# Side-chain replacements in an antibody Fv modelled against a (2Fe-2S) ferredoxin domain

The target is a (2Fe-2S) ferredoxin domain-containing protein from Eubacteriales.

Target sequence: MRISVCVGSSCHLKGSYDVIEGFKKLIEEYGVEQEVGLEASFCLGHCAEGVTIKIDDEIVTGLKGDNVRKVFEERVLPEVRK

Starting Fv, numbered sequentially along each chain: VH: EVQLVESGGGLVQPGGSLRLSCAASGYTDENDYVHWVRQAPGKGLEWVARVYLGTGSASYNQKFKGRFTLSVDNSKNTAYLQMNSLRAEDTAVYYCARNHMAWWGQGTLVTVSS VL: DIQMTQSPSSLSASVGDRVTITCRSSQSVEVGTNIYQLHWYQQKPGKAPKLLIYTADLLVSGVPSRFSGSGSGTDFTLTISSLQPEDFATYFCSQSYTYPVTFGQGTKVEIK

In silico complex, binder last:
């Protein structure tokens, strides 16, 4: 499974580094380093409401440092634990 | 997807001037920098300058102070590098790059020779 | 200016080999907790550099997963886990922590 975080100029202002740090901590916390890959992307679009990411082929918008755990637990963990 | 195309390179005598262009097509965002990076034949990469597309504010590698000037024409999605008082050591391929230097053009060759 | 020192200057390896290239910055390039303004580029002859790794350890989307980056402080590594024929190129690290942006001198990778 791959999570691509937008680090393009527009998303960078919305806090891409906080999102990246958050996902890194969660990957370590849940011990899923071998199942989840974290990537950078430079154009995902949809950055008006927050940081945009892609989970495999699905675009997810509106990420910030404070909702990274919710997104990870709802959208990533269920797919890894199947 | 953004495509960057440099142009304006060529042969020029020492002391001469050239203006390079970096034209962008596809997605454009003025909340971004255009960077210029050069590479002399068989050598490494050297950062020249950057310009913020939103304001035209530029900063330069001190090595080139006073000789090179950046400008922007947002109506053409184009940034310019004006190079004056050219010297043999300025001979290089000049690249433009955007989006945290993730997107690069193909480069344009500048040759400064008698 | 921050100086970037790469090692080795060149190497030859066989298809399938694990390859490591190191980069050392003359001072810290850390901007956040475990976020380093250190990047890796691949350049093939006659082509522009291509960004492979952003901020030390994030693979750029679309780059093959055999490429990885690691490191902290001032010491960084690019790894190719199983070298492929298309990986013949010169590799550069760069820092964007402070201006001017500076690059390592490059590591030429040759395939036997």
């Amino acid at each position: 499974m791959r999570i691509s975080v937008c680090v393009g100029s527009s998303c960078h202002l919305k806090g891409s580094y906080d999102v990246i740090e958050g996902f890194k901590k969660l990957i370590e916390e849940y011990g899923v380093e071998q199942e989840v890959g974290l990537e950078a992307s430079f154009c995902l679009g949809h950055c008006a409401e927050g940081v945009t990411i892609k989970i495999d082929d699905e675009i997810v918008t509106g990420l910030k440092g404070d909702n990274v755990r919710k997104v990870f637990e709802e959208r990533v963990l269920p797919e890894v634990r199947k | 997807e953004v495509q960057l195309v440099e142009s304006g390179g060529g042969l020029v005598q020492p002391g001469g001037s050239l203006r390079l262009s970096c034209a962008a097509s596809g997605y454009t965002d003025e909340n971004d920098y255009v960077h210029w990076v050069r590479q002399a034949p068989g050598k490494g990469l050297e950062w020249v300058a950057r310009v913020y597309l939103g304001t035209g504010s530029a900063s330069y590698n001190q090595k080139f102070k006073g000789r090179f000037t950046l400008s922007v024409d947002n109506s053409k999605n184009t940034a310019y590098l004006q190079m004056n008082s050219l010297r043999a050591e300025d001979t290089a391929v000049y690249y433009c790059a955007r989006n945290h230097m993730a997107w690069w053009g193909q480069g344009t060759l500048v040759t400064v020779s008698s | 200016d921050i100086q970037m020192t790469q090692s080795p200057s060149s190497l030859s390896a066989s298809v399938g080999d694990r390859v490591t290239i190191t980069c050392r910055s003359s001072q810290s390039v850390e901007v956040g907790t475990n976020i380093y303004q250190l990047h890796w580029y691949q350049q093939k002859p006659g082509k522009a550099p291509k960004l492979l790794i952003y901020t030390a350890d994030l693979l750029v989307s679309g780059v093959p997963s055999r490429f990885s980056g690691s490191g902290s402080g001032t010491d960084f590594t690019l790894t190719i886990s199983s070298l492929q024929p298309e990986d013949f190129a010169t590799y550069f690290c760069s820092q964007s922590y402070t201006y001017p942006v500076t690059f390592g001198q490059g590591t030429k990778v040759e395939i036997k």

Every structure and binding outcome described here is a computational prediction, not a measurement.

Trial 1. The replacements are heavy-chain His100→Arg and light-chain Ile35→Val. His100, in CDR-H3, hydrogen-bonds to the backbone of target Val7 and touches Gly8 and His12; Ile35, in CDR-L1, rests against target Tyr17, Ile20 and Glu21. The variant shows improved predicted binding and becomes the incumbent, the design on which further replacements are made. Arg100 gives up the Val7 bond but lies along target Gly8, Ser9 and His12, hydrogen-bonding to His12. The smaller Val35 loses Ile20, while light-chain Thr33 gains a hydrogen bond to target Glu21 and heavy-chain Asn31 reaches target Leu13. Arginine's reach and a closer fit of CDR-L1 may both help; their effects cannot be separated.

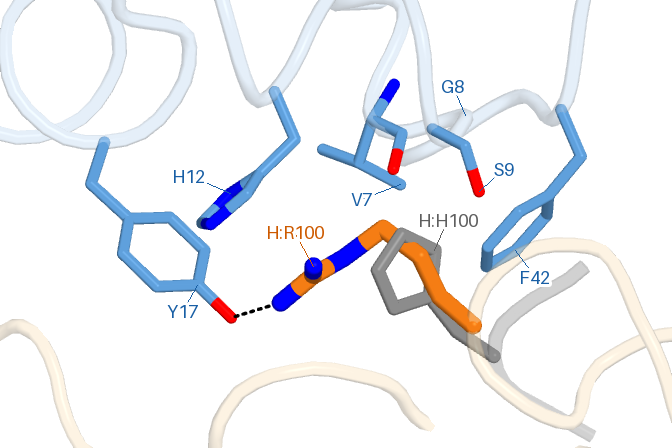
Heavy-chain His100→Arg beside target Gly8, Ser9 and His12, with the old side chain gray, the new one orange and target residues blue. Throughout, dashed lines are the polar contacts of just the one model drawn; a bond that most other predictions lack is treated as absent in the text.

Trial 2. Heavy-chain Asn31→Ile is paired with light-chain Leu59→Tyr. Asn31, in CDR-H1, touches target Leu13, and Leu59, in CDR-L2, makes a backbone-to-backbone hydrogen bond with target Ala40. If these replacements were made, binding would probably be compromised, so the incumbent stands. Tyr59 keeps the backbone bond and adds nothing. Ile31 trades Leu13 for a backbone hydrogen bond to target Ser9, and heavy-chain Asp29 loses its bond to target Ser10, suggesting that CDR-H1 has shifted unfavorably.

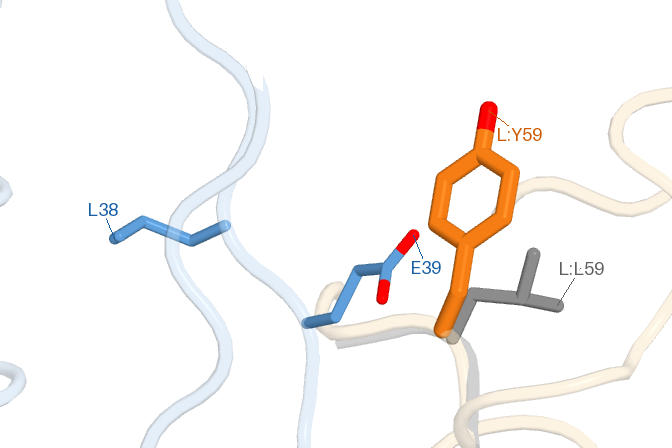
Light-chain Leu59→Tyr near target Leu38 and Glu39.

Trial 3. Both replacements lie in heavy-chain CDR-H1: Asp29→Ser and Asn31→Asp. Asp29 hydrogen-bonds to target Ser10, and Asn31 contacts target Leu13. With this pair, predicted binding goes down, and neither is kept. Both new residues only graze the target. Serine may be too short to reach Ser10, and a charged aspartate may be a poor neighbor for leucine.

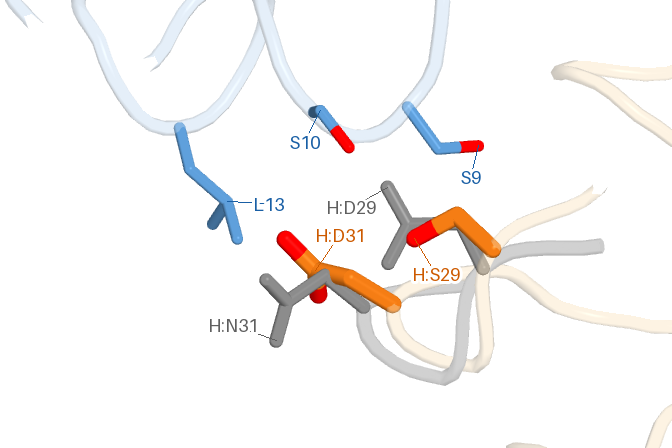
Heavy-chain Asp29→Ser and Asn31→Asp with target Ser9, Ser10 and Leu13.

Trial 4. Light-chain Asn34→Ser alters a CDR-L1 residue whose backbone hydrogen-bonds to target Lys24. The variant's predicted affinity is about the same as the incumbent's, and Asn34 stays. Serine makes the same bond, as expected of an interaction that does not use the binder's side chain.

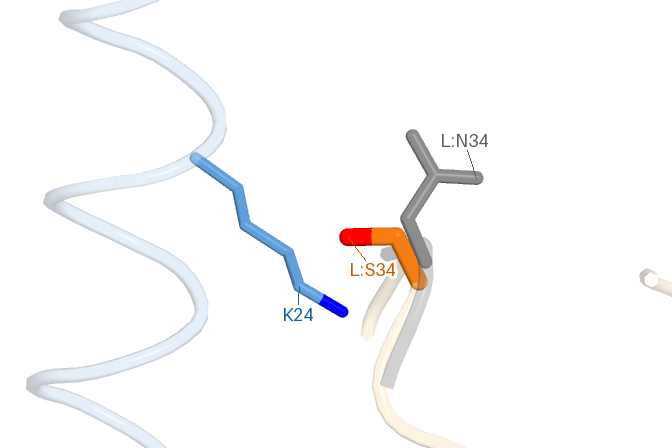
Light-chain Asn34→Ser beside target Lys24.

Trial 5. The light chain receives Val35→Tyr and Leu59→His. Val35 sits against target Tyr17 and Glu21, while Leu59 bonds to target Ala40 through its backbone. The variant shows sharply reduced binding in the prediction and is discarded. His59 preserves the backbone bond, but Tyr35 touches only Tyr17. Nearby, light-chain Val31 loses Tyr17 and light-chain Thr33 loses its backbone bond to Glu21. The bulky ring plausibly pushes CDR-L1 away from the target helix, although His59 may share the blame.

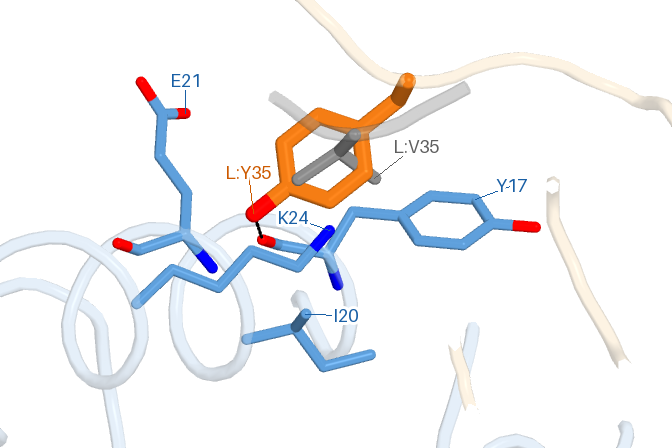
Light-chain Val35→Tyr among target Tyr17, Ile20, Glu21 and Lys24.

Trial 6. Heavy-chain Asp32→Arg accompanies light-chain Leu58→His. Asp32 touches and hydrogen-bonds to target Ser9; Leu58, in CDR-L2, nestles among target Ile20, Leu38, Glu39 and Ala40. Were both made, binding would probably be severely compromised, and the incumbent is retained. The variant cannot be placed on the target with confidence, so its contacts are unknown. A long cation replacing a short hydrogen-bond acceptor could be responsible, as could a polar ring in a largely hydrophobic patch.

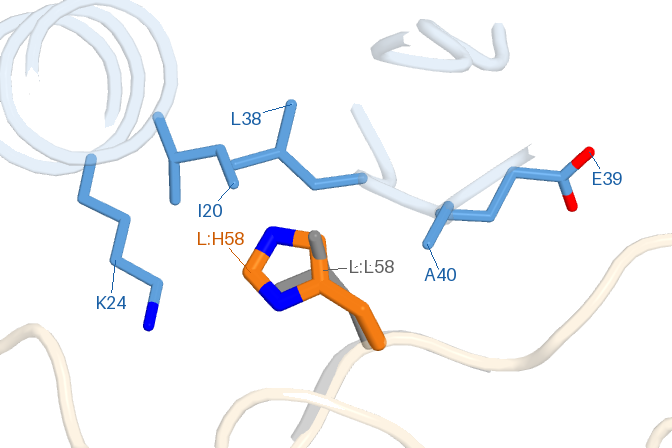
Light-chain Leu58→His, laid onto the incumbent's pose, with target Ile20, Leu38, Glu39 and Ala40.

Trial 7. Light-chain Gly32→Arg adds a side chain where CDR-L1 only brushes target Glu21. Predicted binding goes up, and this variant becomes the incumbent. Arg32 lies against target Tyr17 and Glu21 and forms a salt bridge with target Asp18; light-chain Val35 now also reaches target Ile20. The gain belongs to this single replacement, probably because a long, positive side chain both covers the helix surface and complements its acidic residues.

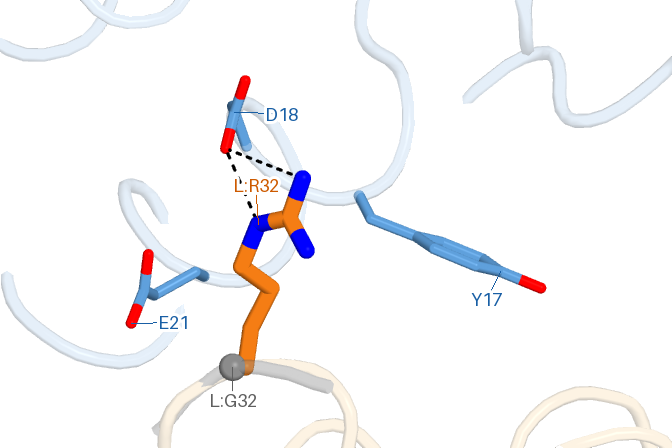
Light-chain Gly32→Arg with target Tyr17, Asp18 and Glu21.

Trial 8. The replacements are light-chain Tyr54→Leu and Leu58→Pro. Tyr54, a framework residue, contacts target Val7, Ala40 and Phe42 and hydrogen-bonds to target Tyr17; Leu58 covers the patch around target Ile20 and Leu38. The variant's computed affinity is far lower than the incumbent's, and it is dropped. Leu54 keeps Val7 and Phe42 but loses Ala40 and, lacking a hydroxyl, the Tyr17 bond. Pro58 retains only target Glu39. Both changes remove hydrophobic contact, which likely explains the loss.

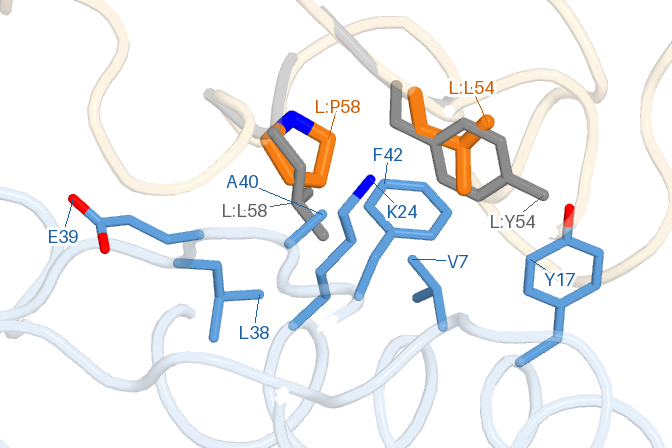
Light-chain Tyr54→Leu and Leu58→Pro with target Val7, Tyr17, Leu38, Glu39, Ala40 and Phe42.

Trial 9. Heavy-chain Ser57→Glu is combined with light-chain Gln37→Glu. Ser57, in CDR-H2, has no stable contact with the target, whereas Gln37, in CDR-L1, touches and hydrogen-bonds to target Tyr17. The variant shows improved modelled binding and takes over as the incumbent. Glu57 still makes no stable contact, and Glu37 interacts with Tyr17 as glutamine did. A carboxylate can be a stronger acceptor for a tyrosine hydroxyl, but the contacts do not explain the gain, and neither replacement can be credited alone.

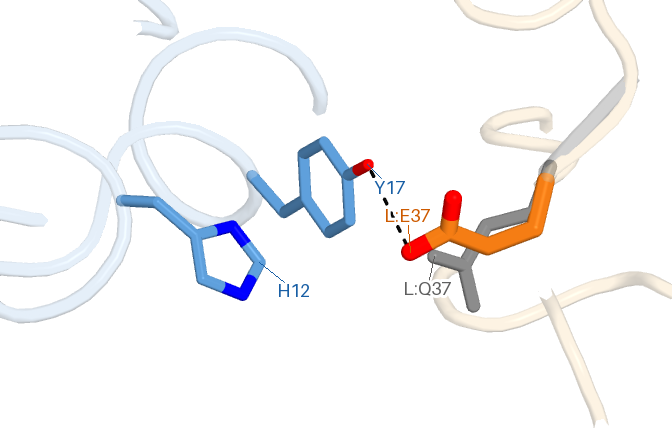
Light-chain Gln37→Glu near target His12 and Tyr17.

Trial 10. Light-chain Arg32→Lys changes the residue that pairs with target Asp18 and lies against Tyr17 and Glu21. If this replacement were made, binding would probably be little affected, so Arg32 remains. Lysine reproduces the packing and the salt bridge, suggesting that length and positive charge matter more here than the guanidinium group itself.

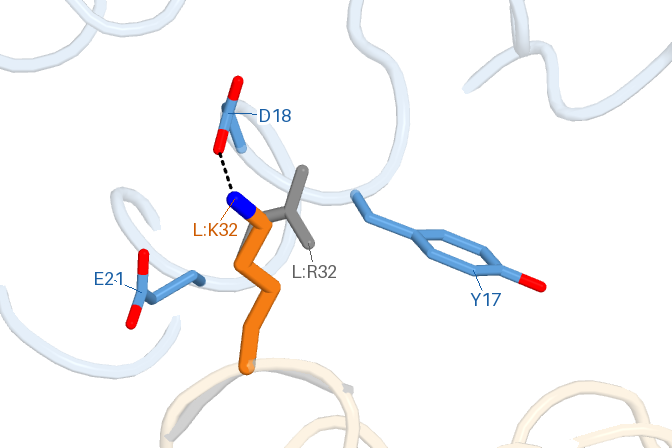
Light-chain Arg32→Lys with target Tyr17, Asp18 and Glu21.

Trial 11. The light chain takes Glu37→Tyr and Ser61→Tyr. Glu37 hydrogen-bonds to target Tyr17; Ser61, in CDR-L2, touches target Ser41 and bonds backbone-to-backbone with Ala40. Predicted binding falls steeply, and the pair is rejected. Tyr61 keeps its contacts and adds a hydrogen bond to target Lys54. Tyr37 still touches Tyr17 but no longer bonds to it. Heavy-chain Arg100 also loses its own bond to Tyr17 and its hold on target Gly8 and Ser9, bonding to the Val7 backbone instead. A ring at position 37 may disrupt the polar network around Tyr17, though Tyr61 is not tested separately.

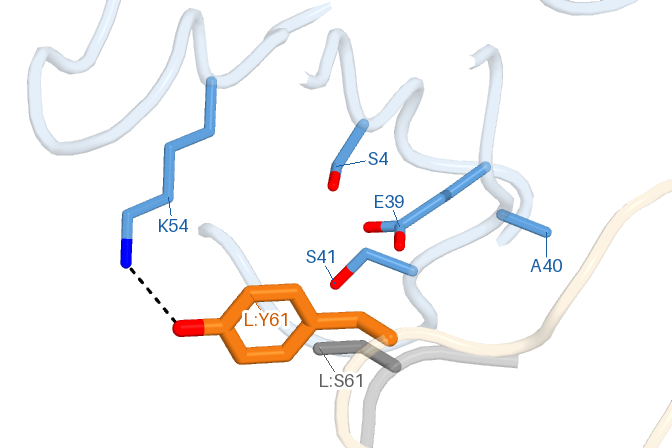
Light-chain Ser61→Tyr with target Ala40, Ser41 and Lys54.

Trial 12. Heavy-chain Val34→Ser and Thr55→Ser fall in CDR-H1 and CDR-H2, at positions without lasting target contact. The variant's predicted affinity roughly matches that of the incumbent, which is kept. Neither serine engages the target, consistent with both positions lying outside the interface.

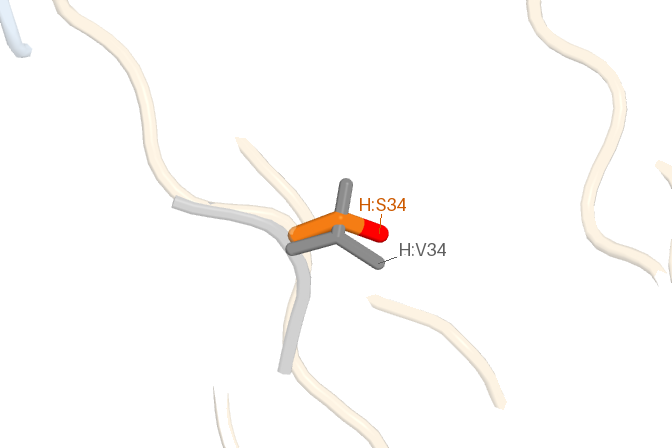
Heavy-chain Val34→Ser, with no target residue near enough to be drawn.

Trial 13. Heavy-chain Asp32→Thr is made with light-chain Val60→Pro. Asp32 hydrogen-bonds to target Ser9, and Val60, in CDR-L2, leans on target Phe42. The variant shows greatly reduced predicted binding and is set aside. Pro60 still meets Phe42, but Thr32 only skims the target. Heavy-chain Asp29 and Asn99 lose their bonds to target Ser10 and Ser9, and heavy-chain Asn31 moves from target Leu13 to Ser10, Cys11 and Cys47. Asp32 may therefore hold CDR-H1 in register, although proline could also strain CDR-L2.

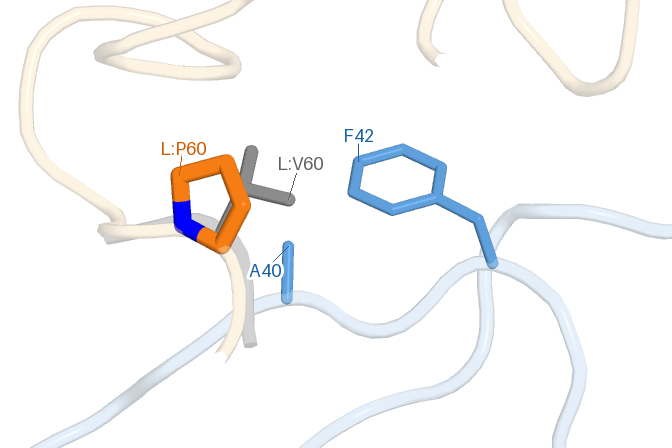
Light-chain Val60→Pro beside target Ala40 and Phe42.

Trial 14. Light-chain Asn34→Asp places a negative charge on the residue whose backbone bonds to target Lys24. With this replacement, binding would probably be much the same, and the incumbent stands. Asp34 keeps the bond and rests against Lys24 without forming a salt bridge. As with serine, the backbone seems to supply the useful interaction.

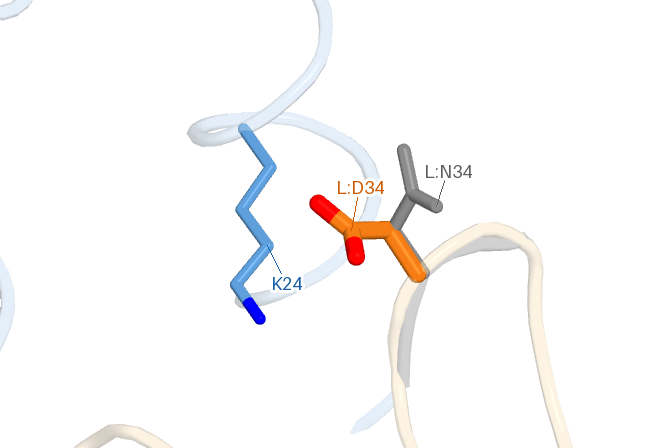
Light-chain Asn34→Asp beside target Lys24.

Trial 15. Light-chain Ser61→Ala removes the hydroxyl from a residue that touches target Ser41 and shares a backbone bond with Ala40. Predicted binding stays about where it was, and Ser61 is retained. Alanine loses the Ser41 contact but keeps the backbone bond, so the hydroxyl appears dispensable.

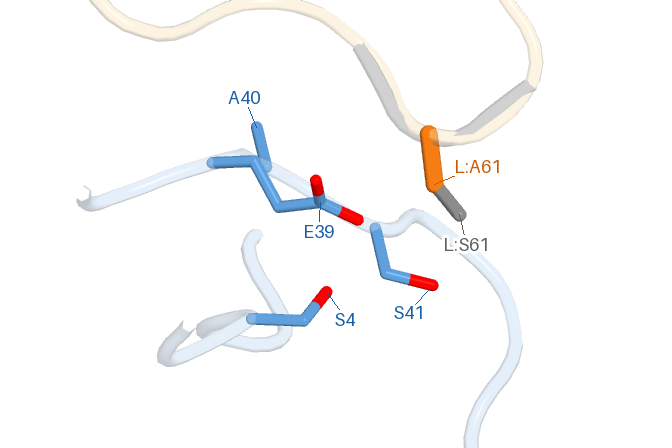
Light-chain Ser61→Ala with target Glu39, Ala40 and Ser41.

Trial 16. Heavy-chain Asn99→Glu alters a CDR-H3 residue that hydrogen-bonds to the backbones of target Ser9 and Phe42 and also lies against Phe42. The variant's computed affinity appears about equal to the incumbent's, and Asn99 stays. Glu99 keeps only the Ser9 bond. The contacts do not reveal why losing Phe42 here costs so little.

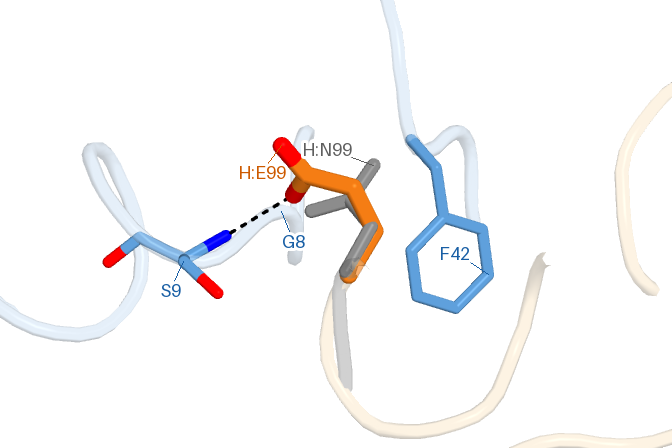
Heavy-chain Asn99→Glu with target Gly8, Ser9 and Phe42.

The best design overall is the incumbent from trial 9, carrying heavy-chain Ser57→Glu and His100→Arg with light-chain Gly32→Arg, Ile35→Val and Gln37→Glu. Its interface is modelled with confidence, and it is predicted to bind far better than the starting Fv.

Final sequence: VH: EVQLVESGGGLVQPGGSLRLSCAASGYTDENDYVHWVRQAPGKGLEWVARVYLGTGEASYNQKFKGRFTLSVDNSKNTAYLQMNSLRAEDTAVYYCARNRMAWWGQGTLVTVSS VL: DIQMTQSPSSLSASVGDRVTITCRSSQSVEVRTNVYELHWYQQKPGKAPKLLIYTADLLVSGVPSRFSGSGSGTDFTLTISSLQPEDFATYFCSQSYTYPVTFGQGTKVEIK

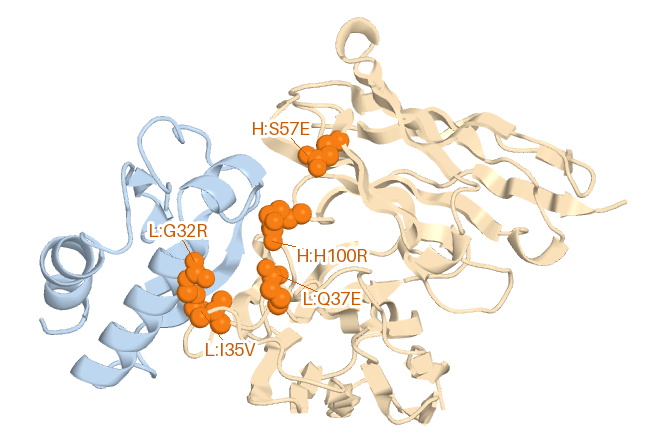
The final complex, with the target pale blue, the binder pale orange and side chains that differ from the start as orange spheres.

Along the target helix from Tyr17 to Lys24, the predictions favor a long cation, arginine or lysine, at light-chain 32 to pair with Asp18. They also favor a compact hydrophobic residue at light-chain 35 and hydrogen-bond partners for target Tyr17, supplied by light-chain Glu37 and Tyr54 and heavy-chain Arg100. Light-chain Asp57 forms a salt bridge with target Lys24 but is never varied.

At the target strand, the favored design keeps light-chain Leu58 against Ile20 and Leu38, Tyr54 against Val7 and Phe42, and backbone bonds from light-chain 59 and 61 to Ala40. Around target Ser9, Ser10 and Leu13, it keeps the short polar side chains of heavy-chain Asp29, Asn31 and Asp32, with Arg100 reaching target His12. Light-chain 34 accepts serine or aspartate, and light-chain 61 accepts alanine.

The predictions disfavor variants with aromatic bulk at light-chain 35 or 37, histidine or proline at light-chain 58, or disturbed CDR-H1 contacts. Each of these warnings comes from paired replacements, so the blame on any single position remains an inference.